The target was a maleylpyruvate isomerase family mycothiol-dependent enzyme from an Actinomycetes bacterium.

Target sequence: MDTATYVMHVRNGGAAFADAVRGRFEIPVPSCPEWTVADLVAHTGRVHHTVAARVGAGTTDASAVTLAVPPAVDELQAWFESGVAELAATLAAADPAQPAWSWSGDLTAGFWQRRMAQETAVHRWDAENAIGLARPIDPELAADGVDELLMVFLPFDASNLTGEGQSIVFEPTDDDARWTVRITADGSKASRGAEVSPAATVRGTASELDLLLWGRRTLPDLDVEGDPGVAEGFLGALDLT

Starting minibinder sequence: VDLKDNSFNNSADRRLLRKAMLQAFKLFEFSDFSEDSPKAIKLFSKIVDSYKAKDAEAFHELQKKFEDLIAAM

The predicted pose of the binder on its target:
Amino acid sequence: MDTATYVMHVRNGGAAFADAVRGRFEIPVPSCPEWTVADLVAHTGRVHHTVAARVGAGTTDASAVTLAVPPAVDELQAWFESGVAELAATLAAADPAQPAWSWSGDLTAGFWQRRMAQETAVHRWDAENAIGLARPIDPELAADGVDELLMVFLPFDASNLTGEGQSIVFEPTDDDARWTVRITADGSKASRGAEVSPAATVRGTASELDLLLWGRRTLPDLDVEGDPGVAEGFLGALDLT
Amino acid sequence: VDLKDNSFNNSADRRLLRKAMLQAFKLFEFSDFSEDSPKAIKLFSKIVDSYKAKDAEAFHELQKKFEDLIAAM
């Protein structure tokens, strides 16, 4: 997925988020149960403003940028909206290869272009879910989000679950992409593609699979072929939220 | 991403580095702002530098300091 597409999703997802939260700051966020909508706005806005500054600074020096501080609640809506606009403009102007500090070891603006599209999409869903109006994540973006979790984040968390070589296939109903997770003595490892005869196949829309992996949905909401206990074990071992 | 090297799962030190990266992700993208957040990010950057330099003593000392700081936040 290219820079222009990621930036479009930041802009449109941020606008939809801003519309969902307006006038509803006191409502709890079911998918983030320790948060109100105000907390979700403050958190997402802090990430947006901080990432805009990190990409804009064009350096791998972590100390070059300080974390953004959310304003008082009566300024929070406008501050969030300005953060979306600034982030989208900064990401659009950045060459994907230009330097930017990140926690991931991928020290480029390209890392943040993807990460911000995915962060904004999941939190837009969280905001809309809080008001009972959650829409699916766009299928292409959601499939990219499944790929990001399995190929980028899972290596940081792979040692939490060990096994005997059991495998899980993730199969979107609305995208051609497939992933295999293999659970070995050394932990869990993902690869692109479907293996033949996995212990379990988890099927749903790309949005359902992405939300499942981020802890927003549970396995009973999806179609599972084979041994659901293997899939439950993997999902229960993820510690990304 | 350099850290997607398939050899990460075979070393205790590599696993400690991955754990630190996950904590840095959570600090950056999930934690509320704290006055200790800039200090924690700086410690994380030193952990990465010590790992690249193959300085095992510094890496383990910095890893412990980072975990203690995160736990206190």

All structures and binding outcomes described here were computed, not measured.

Round 1 made the binder mutations Asn10Asp and Arg15Glu. Asn10, in a loop, had no steady target contact, while Arg15, on helix 1, grazed the target's Ser159 and Asp186. In our computational screen, the pair was predicted to weaken binding and was dropped. Neither new residue held a contact, and binder Ile41 lost target Leu67. Added negative charge near Asp186 may have been unfavorable, though the contacts explained little.

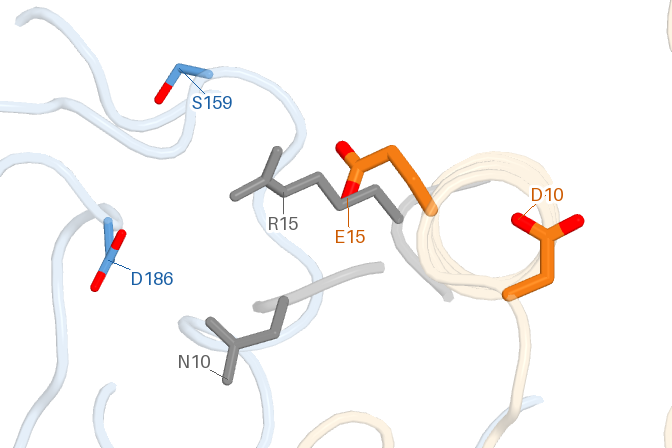
Arg15Glu and Asn10Asp with target Ser159 and Asp186, showing old side chains in gray, new ones in orange and target residues in blue. In every panel, a dashed line is a polar contact in that particular model; the text follows the consensus of the predictions, so the two can differ.

Round 2 tried Phe28Leu and Glu29Asp on helix 1. Phe28 had nestled among target Thr50, Val51, Arg54, Leu67, Trp101 and Trp112, while Glu29 hydrogen-bonded to target Trp103 and paired with Arg115. With these mutations, the complex was expected to be less stable, and they were discarded. No reliable binding pose emerged, perhaps because the shorter side chains could not reach their partners.

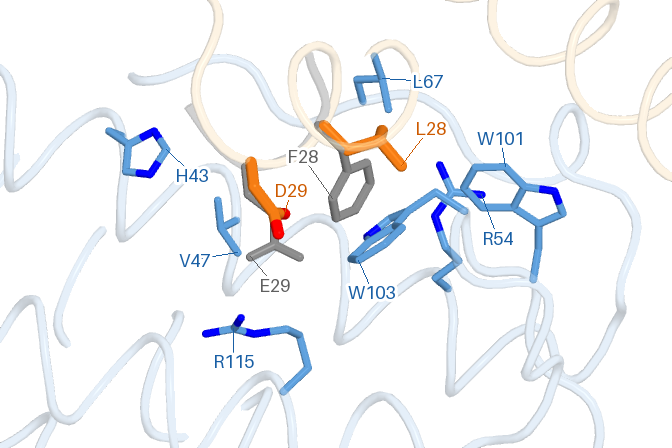
Phe28Leu and Glu29Asp with target His43, Arg54, Leu67, Trp101, Trp103 and Arg115.

Round 3 introduced Phe25Tyr on helix 1 and Phe44Tyr on helix 2. Phe25 had rested against target Trp103, Phe153 and Trp214, and Phe44 against Trp101 and Trp103. Predicted affinity rose, and this became the working design. Tyr25 gave up Trp214, but Tyr44 kept both its tryptophans and added a hydrogen bond to the Trp103 backbone. Binder Ser45 also bonded to target Trp101. Keeping the rings while adding hydroxyls plausibly helped, though neither mutation was tested alone.

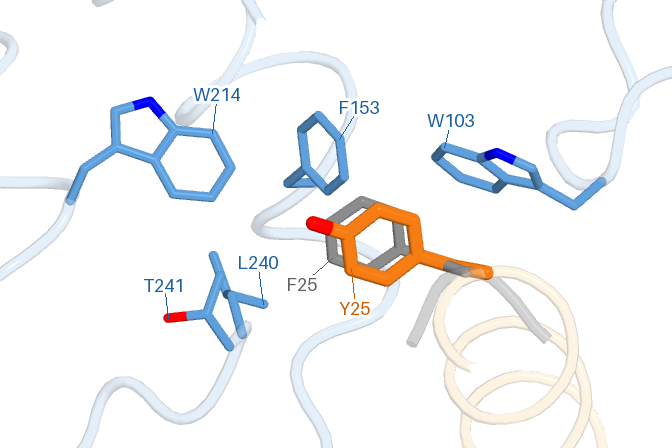
Phe25Tyr with target Trp103, Phe153, Trp214, Leu240 and Thr241.

Round 4 tested Phe28Met, replacing the ring in the target's largely hydrophobic pocket around Val51, Leu67 and the tryptophans. The mutation was predicted to weaken binding, so Phe28 stayed. Met28 touched target Thr50, Arg54, Trp103 and Trp112 but lost Val51, Leu67, Trp101 and the backbone hydrogen bond to Arg46. A slim, flexible chain probably filled the pocket less well than a broad ring.

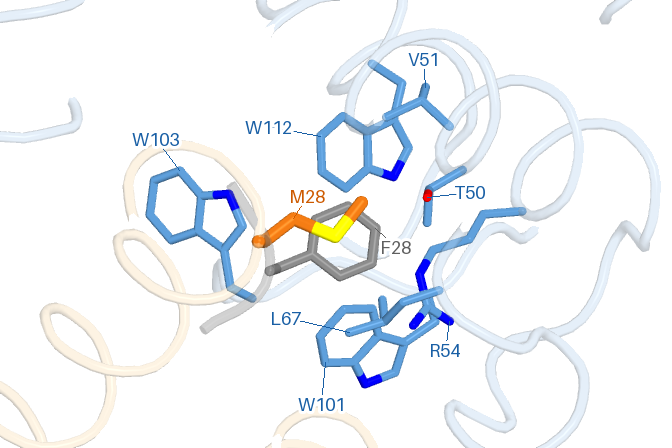
Phe28Met with target Thr50, Val51, Arg54, Leu67, Trp101, Trp103 and Trp112.

Round 5 combined Arg18Ile, Leu27Gln and Tyr44Phe. On helix 1, Arg18 had hydrogen-bonded to the backbone of target Pro155 and leaned on Phe156, while Leu27 brushed Arg46. Tyr44 had bonded to the target's Trp103 backbone. The modelled complex was far less stable, and the set was rejected. It had no dependable pose. Removing the hydrogen-bonding groups at both 18 and 44 was a possible cause.

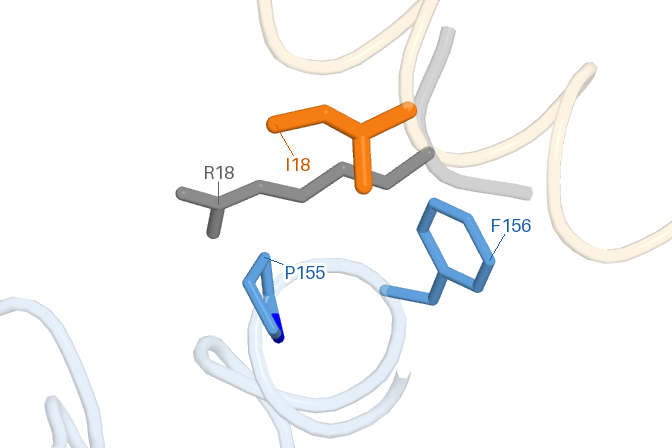
Arg18Ile with target Pro155 and Phe156.

Round 6 brought in Tyr25Trp, Glu29Tyr and Tyr44Trp, replacing three residues that all contacted target Trp103. Computed affinity fell sharply, and the working design was retained. The variant could not be placed with confidence, possibly because three larger side chains crowded the same tryptophan.

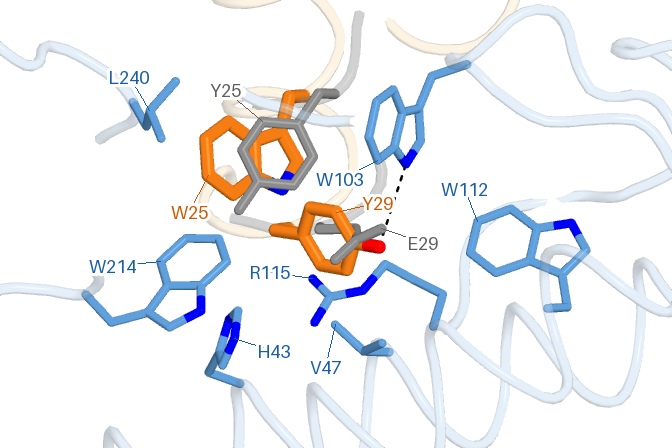
Glu29Tyr and Tyr25Trp with target His43, Trp103, Trp112, Arg115 and Trp214.

Round 7 made Leu22Lys, Phe28Gln and Phe30Tyr on helix 1. Leu22 had skimmed target Phe156, Asp239 and Leu240, Phe28 occupied its pocket, and Phe30 lay against target His43. The screen predicted weaker binding, and none was kept. Lys22 formed a salt bridge with Asp239, and Tyr30 added target Trp35. Gln28 hydrogen-bonded to target Arg54 but lost much of the pocket, and binder Glu29 lost its bonds to Trp103 and Arg115. The new polar contacts apparently could not repay the lost packing.

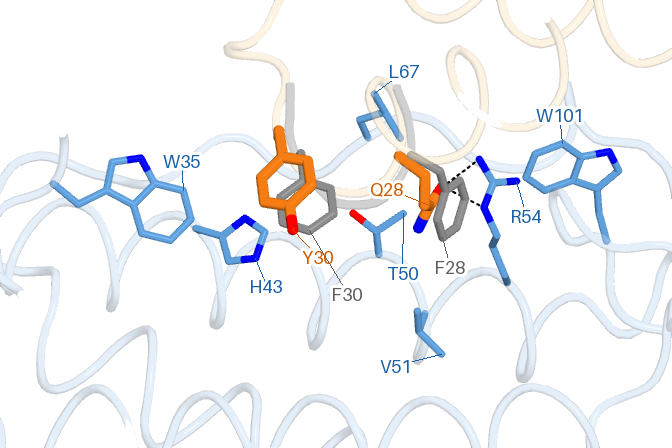
Phe28Gln and Phe30Tyr with target Trp35, His43, Val51, Arg54, Leu67 and Trp101.

Round 8 tried Leu22Ile, Ala24Arg and Phe33Met. Leu22 had only light contacts, nearby Ala24 grazed target Trp103, and Phe33, in the loop after helix 1, lay on target Leu67 and Val69. The complex was expected to be much less stable, so the set was dropped. No trustworthy pose was found. A long, charged arginine may not have fitted beside Trp103.

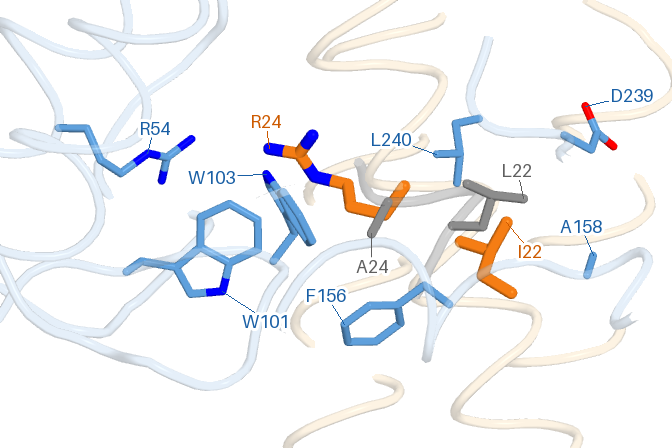
Leu22Ile and Ala24Arg with target Trp101, Trp103, Phe156, Asp239 and Leu240.

Round 9 tested Glu29Asn. Glu29 had bonded to target Trp103 and Arg115 while sitting near the like-charged Glu119. Predicted affinity fell, and Glu29 remained. Asn29 kept only the backbone hydrogen bond to target His43. It removed the charge repulsion, but was probably too short to find a side-chain partner.

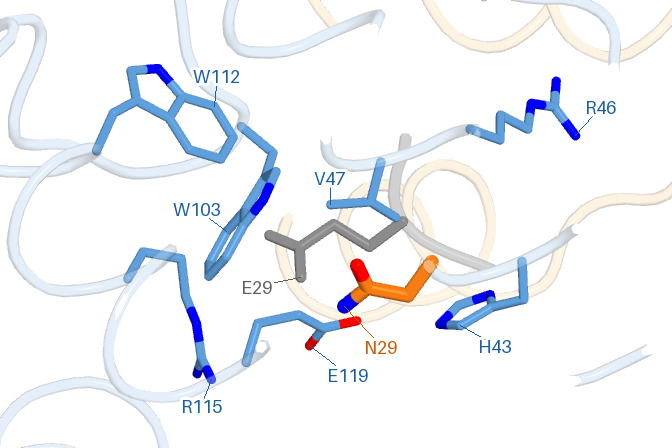
Glu29Asn with target His43, Trp103, Arg115 and Glu119.

Round 10 combined Arg18Phe, Tyr25Phe and Lys26Leu on helix 1. Arg18 had bonded to the target's Pro155 backbone, Tyr25 lay against Trp103 and Phe153, and Lys26 lightly touched Asp239 and Leu240. These mutations were predicted to weaken binding greatly and were set aside. There was no credible pose to inspect. As in round 5, losing Arg18 was a suspect, but it was not isolated.

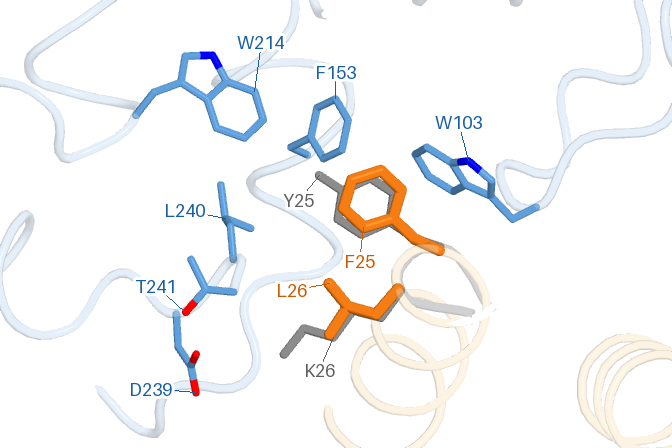
Tyr25Phe and Lys26Leu with target Trp103, Phe153, Asp239 and Leu240.

Round 11 introduced Met21Thr, Ala24Trp and Phe33Tyr. Met21, on helix 1, had contacted target Ser104 and Phe156, Ala24 sat beside Trp103, and Phe33 covered Leu67 and Val69. The modelled complex was far less stable, and the working design stood. Its pose was unresolved. Together with round 8, this suggested little room at position 24, although the accompanying mutations could have been responsible.

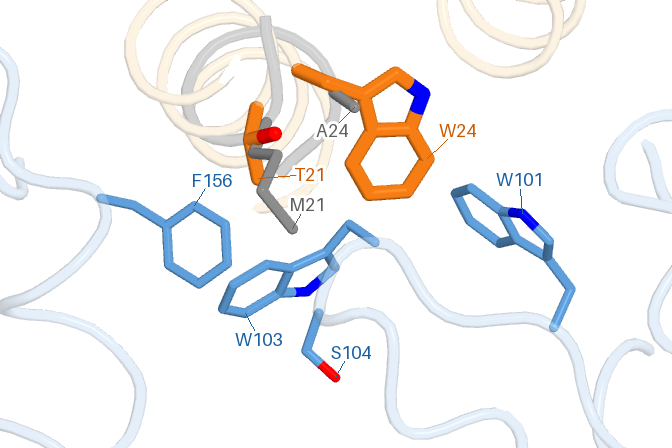
Met21Thr and Ala24Trp with target Trp101, Trp103, Ser104 and Phe156.

Round 12 made Ile41Val and Tyr44Asn on helix 2. Ile41 had pressed against target Val65, Leu67 and Trp101, and Tyr44 against Trp101 and Trp103. Computed affinity dropped steeply, so both were discarded. No convincing pose remained. Shrinking both side chains likely left the target's tryptophans poorly covered.

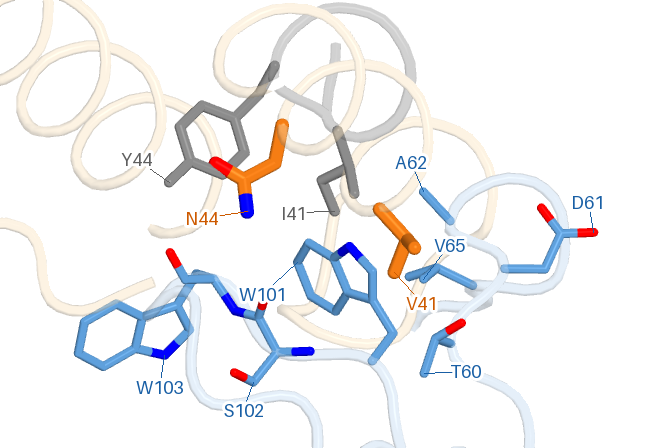
Ile41Val and Tyr44Asn laid onto the earlier design's pose, with target Val65, Trp101 and Trp103.

Round 13 tested Leu27Phe, where the leucine had only brushed target Arg46. The screen predicted weaker binding, and Leu27 stayed. Phe27 made no lasting target contact, and the contacts did not explain the decline.

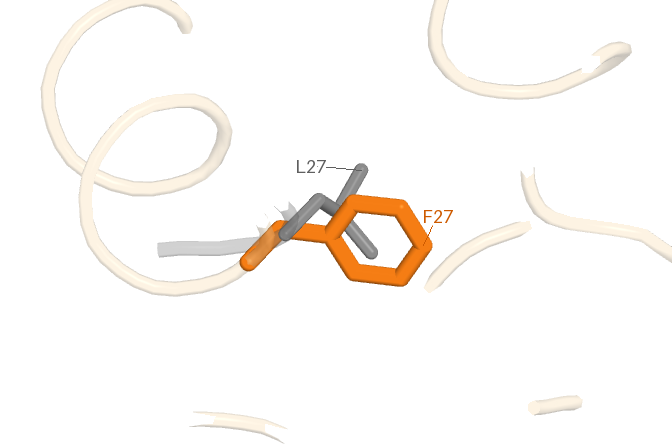
Leu27Phe, with no target residue close enough to be drawn.

Round 14 tried Pro38Asn on helix 2, where the proline had no steady target contact. The complex was expected to be far more stable, and this became the working design. Asn38 settled against target Thr66 and Leu67 and hydrogen-bonded to the Leu67 backbone. Binder Phe33 gained target Arg46 and Pro70, while Glu29 lost its bonds to Trp103 and Arg115, and Ser31 its bond to Arg46. Unlike proline, asparagine can donate hydrogen bonds, which probably let it anchor this target loop.

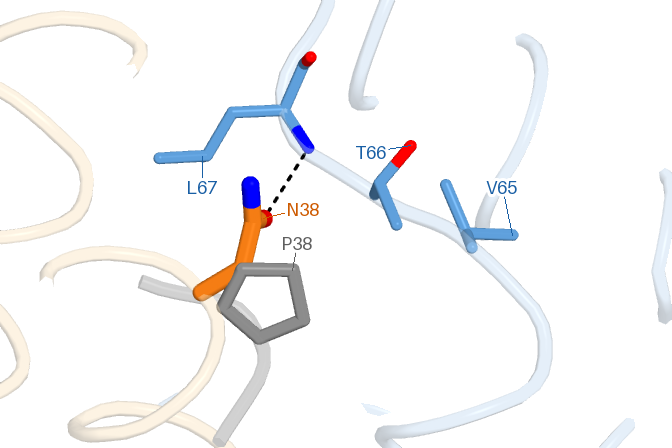
Pro38Asn with target Val65, Thr66 and Leu67.

Round 15 combined Glu29Gln, Phe30Tyr and Phe33Pro. Glu29 had lain against target His43, still near Glu119, while Phe30 touched Trp35 and His43, and Phe33 touched Arg46, Val69 and Pro70. Predicted affinity rose, and all three were kept. Gln29 hydrogen-bonded to target Glu119, Tyr30 added Thr241, and Pro33 fitted against Arg46, Leu67, Ala68 and Val69. Glutamine plausibly turned repulsion into attraction while keeping the reach that asparagine lacked, though the credit could not be divided among the three.

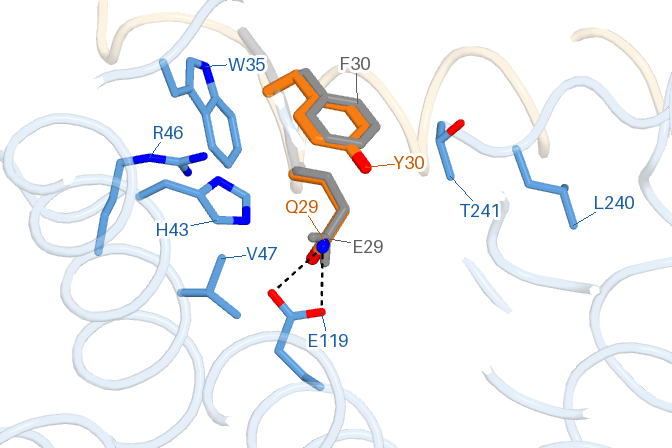
Glu29Gln and Phe30Tyr with target Trp35, His43, Arg46, Glu119 and Thr241.

The best design overall came from round 15 and carried Phe25Tyr, Glu29Gln, Phe30Tyr, Phe33Pro, Pro38Asn and Phe44Tyr. It had a confidently modelled interface and was predicted to bind far better than the starting design.

Final sequence: VDLKDNSFNNSADRRLLRKAMLQAYKLFQYSDPSEDSNKAIKLYSKIVDSYKAKDAEAFHELQKKFEDLIAAM

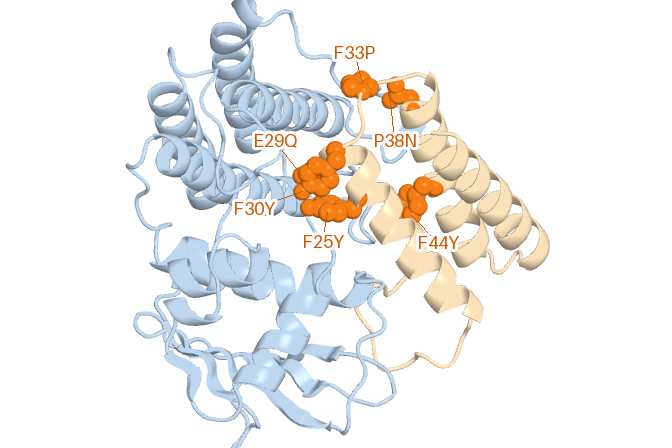
The whole final complex, with the target in pale blue, the binder in pale orange and side chains that differ from the start as orange spheres.

For this target, the predictions favored a hydrophobic core built around its Trp101 and Trp103: phenylalanine filling the pocket at binder position 28, tyrosines at 25 and 44, and isoleucine at 41. Around that core, they favored side chains that hydrogen-bond to the target's backbone, especially Asn38 to Leu67, along with Tyr44 to Trp103 and Arg18 to Pro155. Position 29 appeared to suit a long, neutral amide facing target Glu119, accompanied by binder Tyr30 and Pro33.

The predictions disfavored replacing Phe28, shortening residue 29 and placing phenylalanine at 27. On the less certain evidence of combined mutations, they also argued against bulk at 24, hydrophobic replacements for Arg18, and either crowding the target's tryptophans or leaving them uncovered.